Substitutions in a nanobody directed against a transposase

The target is a transposase, possibly a single domain of it.

Target sequence: MSKRHILKEVNAKSMCGMEIVVEQIFENIFEKNLASSEIQQNWLPLSKIVISDKVINLDQDNSFAHPRTGKVFKVLNS

Starting nanobody, numbered sequentially rather than by an antibody convention: DVQLQASGGGSVQAGGSLRLSCVASQNIFIFEGIGWYRQVPGSQRERVALIINGLFLIAGSVEGRFTISRDNAKNSIYLQMNNLKPEDSAVYYCRAKRGGDYWGQGTQVTVSS

The predicted pose of the binder on its target:
Amino acid sequence: MSKRHILKEVNAKSMCGMEIVVEQIFENIFEKNLASSEIQQNWLPLSKIVISDKVINLDQDNSFAHPRTGKVFKVLNS
Amino acid sequence: DVQLQASGGGSVQAGGSLRLSCVASQNIFIFEGIGWYRQVPGSQRERVALIINGLFLIAGSVEGRFTISRDNAKNSIYLQMNNLKPEDSAVYYCRAKRGGDYWGQGTQVTVSS
Repeated sequence: MSKRHILKEVNAKSMCGMEIVVEQIFENIFEKNLASSEIQQNWLPLSKIVISDKVINLDQDNSFAHPRTGKVFKVLNS
Repeated sequence: DVQLQASGGGSVQAGGSLRLSCVASQNIFIFEGIGWYRQVPGSQRERVALIINGLFLIAGSVEGRFTISRDNAKNSIYLQMNNLKPEDSAVYYCRAKRGGDYWGQGTQVTVSS
């Protein structure tokens, strides 16, 4: 079962309150529901975002340094 | 010095399918990223698919309908578009990045209701 990935826009916020939109990578997981025999599709966020066609890893607190400016942002709602 | 040639566009009825092809003049393995964008007149180009770091990424808005694939032996990437809707009508461009950006010529996709 190959895993699929999508990009979804998410908000990120700096310490000074500046907000930007970045694309986070989500991974598709197929889970078999034994009670219904249906395969259920879920999308789980990875600790990875894409900025300017670069994949950037998020730290354990969902933060990253912007690759152009070095300014630190935290992805919201994770 | 990199050249990209996109093809496969055309007119289809809603619910139909099309497969776009993009052939690169160099081995596509050298690119930091390669993928597909689309543009409706008067709007900015929108990314619909990207291959980067071995990941095959699809925009959430077309998930389940579009698939991106790669054939390294043919220096090609493909965009399989299924269950097409009128809002998918656009000029589709392939794009590769290696330091700078390289764009193919667009191929028109028109989906009638």

All structures and binding effects described here are computed rather than measured, and experiments might show something different.

The first step is I52V in the binder's CDR2, where isoleucine rests against target D53, K54 and V55. Predicted affinity is higher, and the variant becomes the baseline. Valine keeps only the contact with target V55, while binder Y37 and L50 engage target D53 and binder K97 leaves it. The smaller side chain may let its neighbors settle closer.

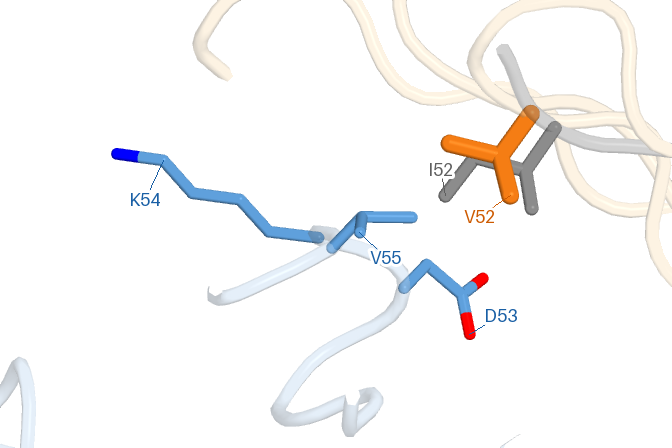
I52V beside target D53, K54 and V55, with the old side chain gray, the new one orange and target residues blue. Throughout, dashed lines are the polar contacts of just the one model drawn; the discussion ignores those that don't recur across predictions.

Next, N53E+L55F replaces an asparagine lying against target V55 and a leucine that grazes target H5 and I25. The pair is computed to be favorable and is carried forward. Binder E53 adds a hydrogen bond to the backbone of target V55, and binder F55 covers target H5, I25, K48 and V55. Either the new bond or the broader aromatic surface could account for the gain.

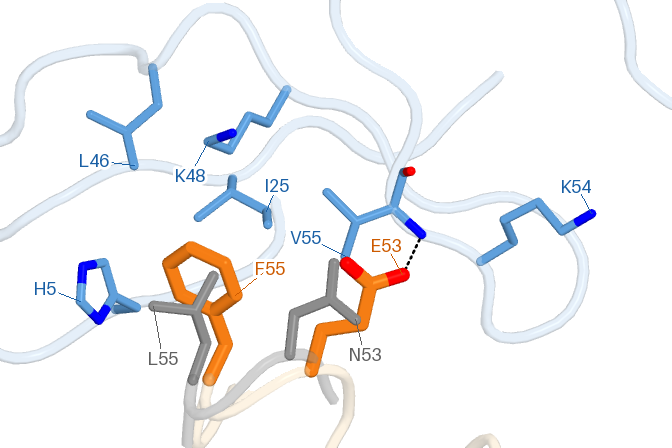
N53E+L55F with target H5, I25, K48 and V55.

V52R+I58L alters the valine touching target D53 and V55, and an isoleucine whose backbone pairs with target H5 and L7. Predicted affinity is far lower, so the baseline stands. Arginine bonds to the backbone of target D53 and leucine keeps the pairing, but binder E53 and G60 lose their hydrogen bonds to the target backbone. The long arginine may displace its neighbors, although its effect is not isolated.

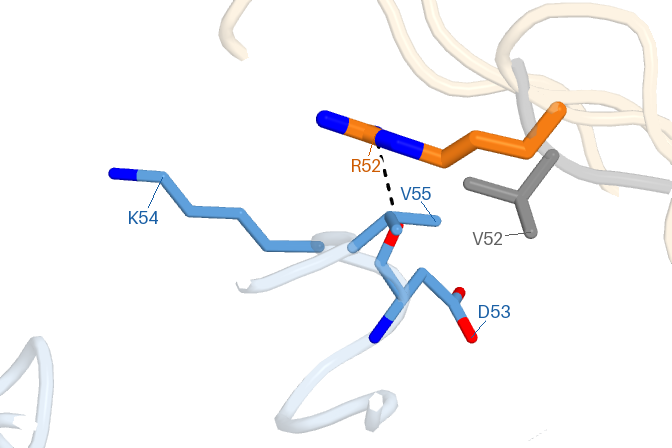
V52R near target D53, K54 and V55.

In F55E+L57Q, the binder exchanges the ring over target H5, I25, K48 and V55, and the leucine against target H5, L7 and I25. This is predicted to be severely damaging. No reliable binding arrangement emerges, so new contacts cannot be assigned. Polar side chains are probably poor replacements on this partly hydrophobic surface.

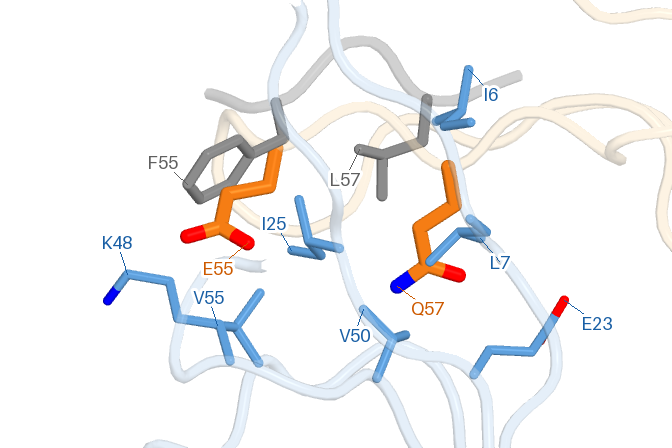
F55E+L57Q laid onto the earlier design's pose, near target L7, I25, K48 and V55.

L50I+L57V changes a leucine at the fringe of target V50 and D53, along with the one contacting target H5, L7 and I25. The result is computed to be strongly unfavorable. Binder V57 touches target I6 instead of I25, and binder I58 and G60 lose their backbone bonds to target L7. Shorter reach, or branching close to the backbone, may disturb the pairing of the chains.

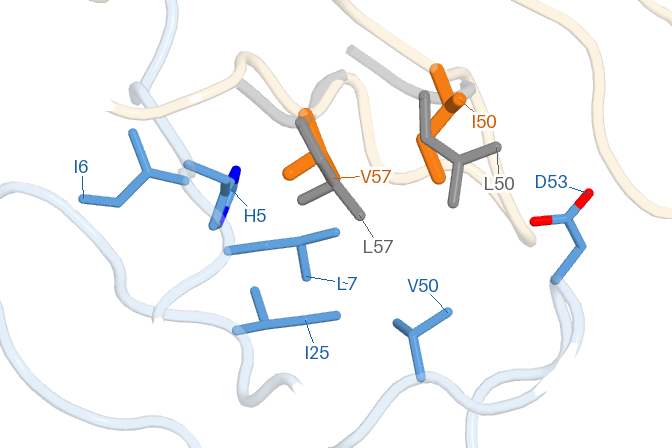
L50I+L57V among target I6, L7, I25, V50 and D53.

G33S+F55W involves a CDR1 glycine that only brushes target D53, and the phenylalanine on target H5, I25, K48 and V55. The combination is predicted to be advantageous and becomes the baseline. Serine hydrogen-bonds to target D53, and tryptophan reaches target L46 while leaving V55. Binder E63 gains a bond to target Q41 and binder K97 to the backbone of target S52, though binder G60 releases target L7. Both the hydroxyl and the wider ring plausibly contribute.

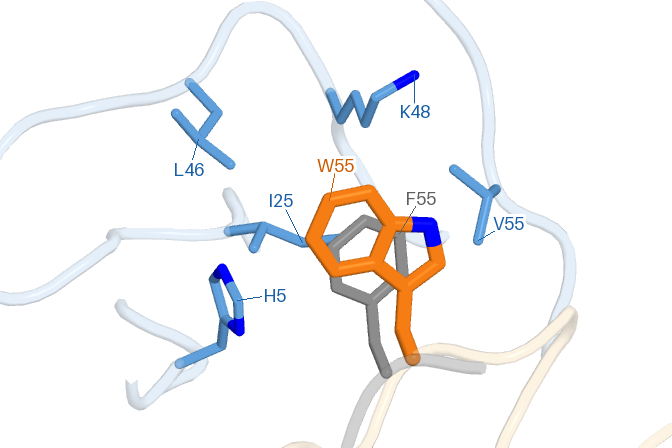
F55W with target H5, I25, L46, K48 and V55.

S33E puts glutamate in place of the serine that hydrogen-bonds to target D53. Predicted affinity is much lower. Glutamate still touches that aspartate but forms no hydrogen bond, and the aspartate loses its salt bridge with binder R47 while gaining one with binder K97. Placing an acid against another acid is the likely cost.

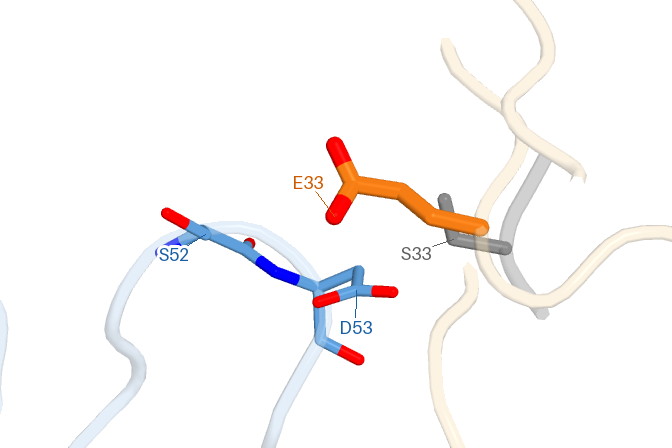
S33E next to target S52 and D53.

L50V shortens a binder leucine in marginal contact with target V50 and D53. The substitution is predicted to be tolerated, without a gain, and is not adopted. The valine just reaches target L7. Binder G60 regains its backbone bond there, while binder R47 and K97 lose polar links to target D53 and S52, respectively. The position appears peripheral.

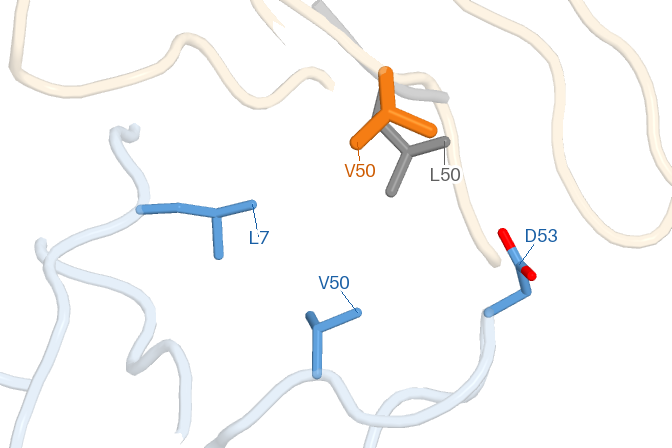
L50V near target L7, V50 and D53.

In CDR3, K97H replaces a lysine that bonds to the backbone of target S52 and leans on target D53. Predicted affinity is essentially unchanged, and lysine stays. Histidine retains only the contact with target D53, which loses its bridge to binder R47 and now has the acidic binder D101 nearby. These contacts do not explain the lack of a penalty.

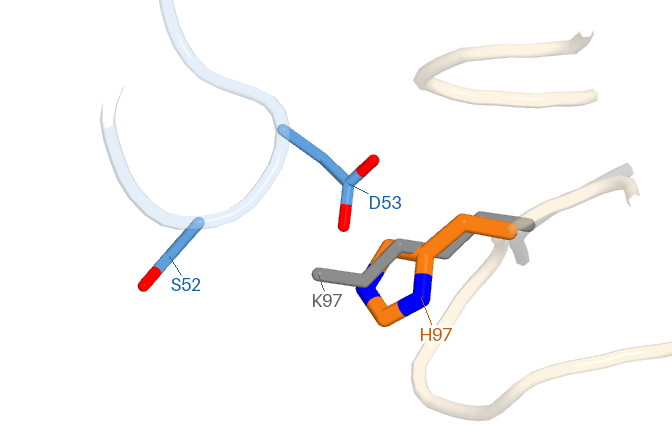
K97H beside target S52 and D53.

E53D+L57R modifies the glutamate bonded to the backbone of target V55 and the leucine seated on target L7 and I25. The pair is computed to be highly unfavorable. The complex cannot be modelled with confidence. A plausible cause is the long, charged arginine at a hydrophobic site, though the aspartate may share responsibility.

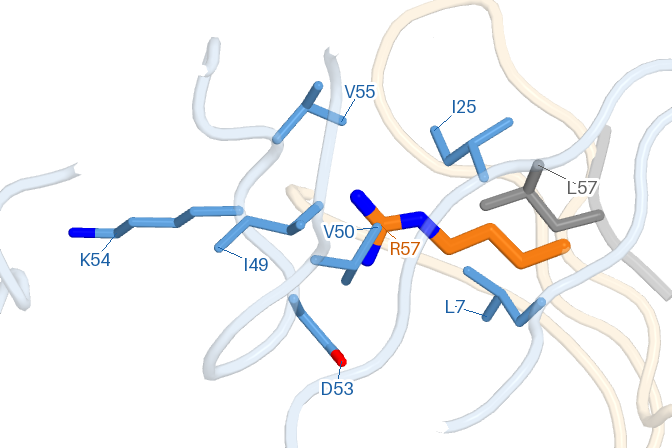
L57R superimposed on the earlier design's pose, near target L7, I25 and V50.

V52Y+I58L substitutes the valine against target D53 and V55 and the isoleucine paired through its backbone with target H5 and L7. Predicted affinity falls far below the baseline. The pairing persists, tyrosine adds contact with target K54, and binder Y37 and L50 engage target D53. However, binder S33 and E53 lose their hydrogen bonds, which suggests crowding by the ring. A cost from I58L cannot be excluded.

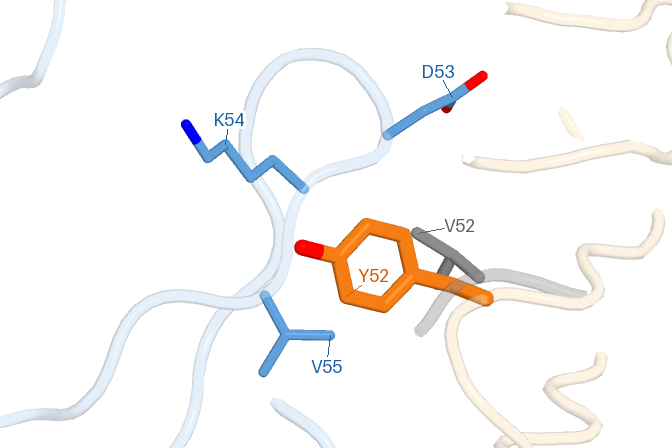
V52Y with target D53, K54 and V55.

F56Y adds a hydroxyl to a binder ring that scarcely meets target H5. The change is computed to be neutral, and the baseline is retained. Tyrosine is equally remote and no other contacts shift, consistent with a side chain lying mostly outside the interface.

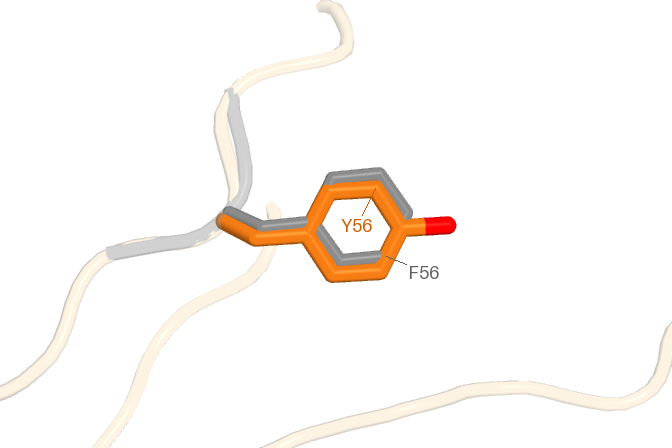
F56Y, with no target residue close enough to be drawn.

L57G removes the binder side chain that lies on target L7 and I25. On its own, this is predicted to be severely damaging, and no dependable pose is found. Glycine offers no hydrophobic bulk and may also loosen the backbone beside binder I58, where the chains pair.

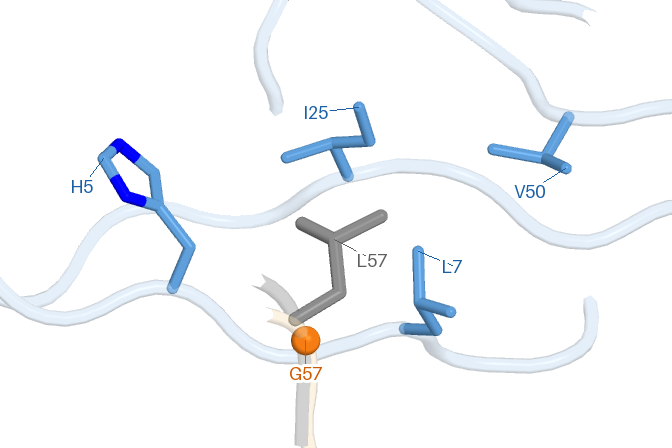
L57G near target H5, L7, I25 and V50.

S33K+I58L changes the serine bonded to target D53 and the isoleucine that pairs with the backbone of target H5 and L7. Predicted affinity is far lower. Leucine preserves the pairing and lysine bonds to the backbone of target S52, but binder R47 and R95 lose their salt bridges to target D53, and the acidic binder E32 comes close to it. Despite its complementary charge, lysine may be too long for this network.

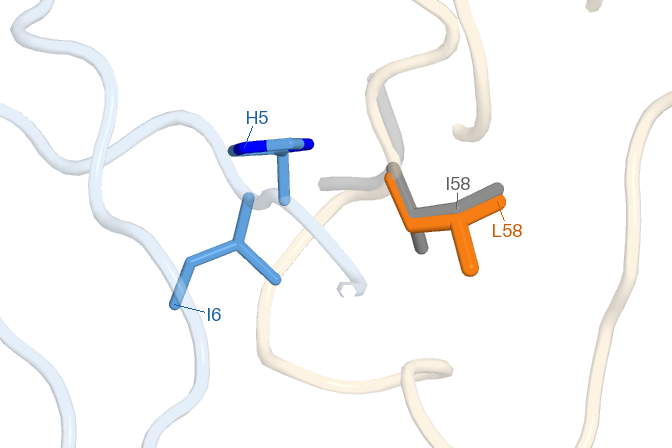
I58L alongside target H5 and I6.

With F56L, an aliphatic side chain replaces the ring that skims target H5. Predicted affinity is about level with the baseline, which is kept. Leucine makes similarly faint contact, and binder G60 recovers its backbone bond to target L7. An aromatic ring seems unnecessary here.

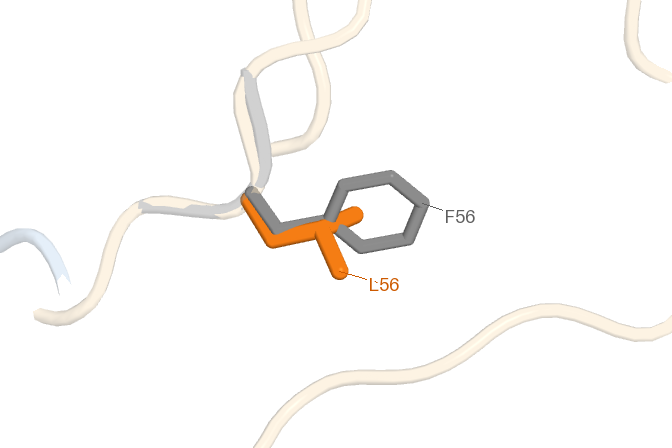
F56L, with no target residue near enough to appear.

E53D+W55E acts on the glutamate bonded to target V55 and the tryptophan spanning target H5, I25, L46 and K48. This step is computed to be strongly unfavorable. The binder's new aspartate preserves the contacts with target V55. Binder E55 still touches target I25 and forms a salt bridge with K48, but loses H5 and L46. A charge pair probably cannot repay the loss of broad aromatic packing.

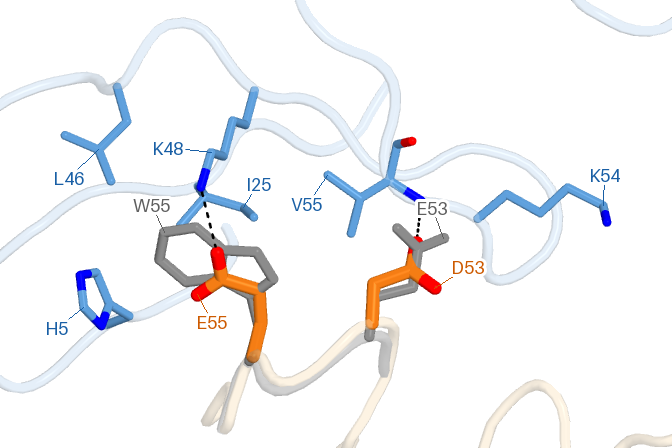
E53D+W55E with target H5, I25, L46, K48 and V55.

V52F+F56H replaces the valine on target D53 and V55 and the phenylalanine at the edge of target H5. The variant has much lower predicted affinity. Binder F52 touches target K54 and V55, while histidine remains peripheral. Binder E53 loses hold of target V55, and binder E63 of target Q41. Bulk at binder position 52 is the likelier cause, since position 56 accepts other substitutions.

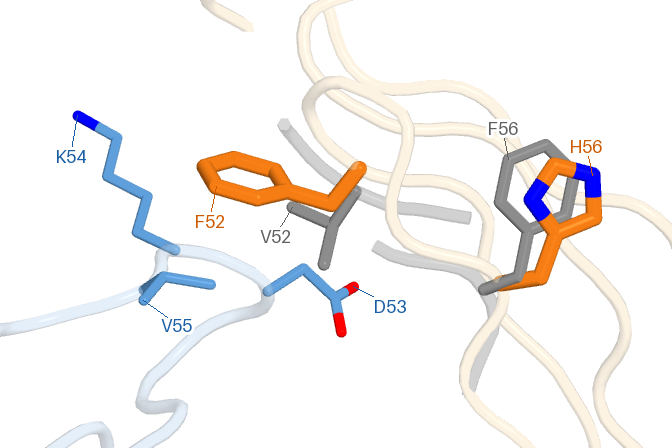
V52F+F56H with target D53, K54 and V55.

E53L+L57M exchanges the glutamate bonded to the backbone of target V55 and the leucine on target L7 and I25. Predicted affinity is lower, and the baseline holds. Methionine keeps those contacts and adds target V50, whereas binder L53 finds no stable partner. The lost hold on target V55 may therefore explain the decline, though neither substitution is tested alone.

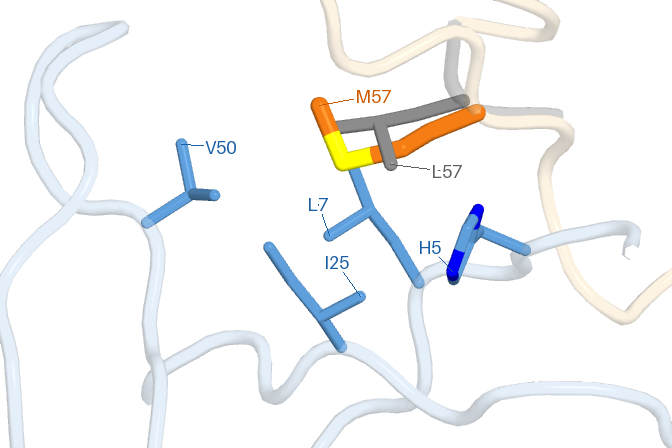
L57M among target H5, L7, I25 and V50.

S33G+L57G strips the side chains from the serine bonded to target D53 and the leucine against target L7 and I25. The pair is predicted to be very damaging and yields no trustworthy arrangement. L57G alone already behaves this way, presumably through lost hydrophobic packing, so the step says little about S33G.

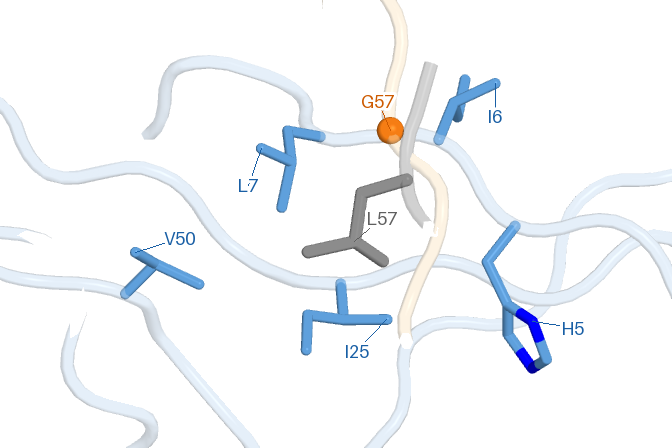
L57G with target H5, I6, L7, I25 and V50.

The best design overall carries G33S+I52V+N53E+L55W, with binder position 55 reached by way of phenylalanine. Its predicted affinity is far higher than that of the starting nanobody, and its interface is modelled with confidence.

Final sequence: DVQLQASGGGSVQAGGSLRLSCVASQNIFIFESIGWYRQVPGSQRERVALIVEGWFLIAGSVEGRFTISRDNAKNSIYLQMNNLKPEDSAVYYCRAKRGGDYWGQGTQVTVSS

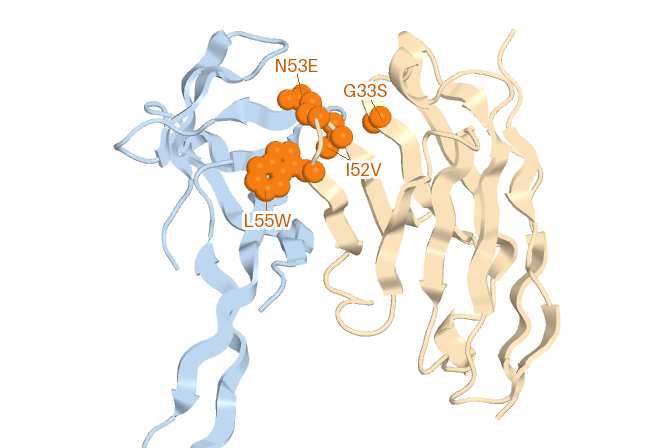
The final complex, with the target pale blue, the binder pale orange and side chains that differ from the start as orange spheres.

Taken together, the predictions favor a binder whose CDR2 combines backbone pairing with hydrophobic packing on the target's strands. Binder I58 pairs with target H5 and L7, leucine at binder position 57 covers target L7 and I25, and a large aromatic at position 55 spans target H5, I25, L46 and K48. A compact valine is preferred at binder position 52, next to a glutamate at 53 that accepts a hydrogen bond from the backbone of target V55.

Around target D53, the predictions favor a small hydrogen-bond donor at binder position 33, accompanied by salt bridges from binder R47 and R95. In the framework, R47 also pairs with target E23, and binder E63 meets target I6, Q41 and W43. Binder positions 50, 56 and 97 tolerate the single substitutions tried.

The clearest things to avoid in the binder are glycine at 57 and glutamate at 33, each predicted to be very damaging alone. Paired substitutions also argue, less directly, against bulky residues at 52, lysine at 33, leucine at 53, glutamate at 55, and shorter or polar residues at 57. I58L appears only in unfavorable pairs, so its own effect remains unresolved.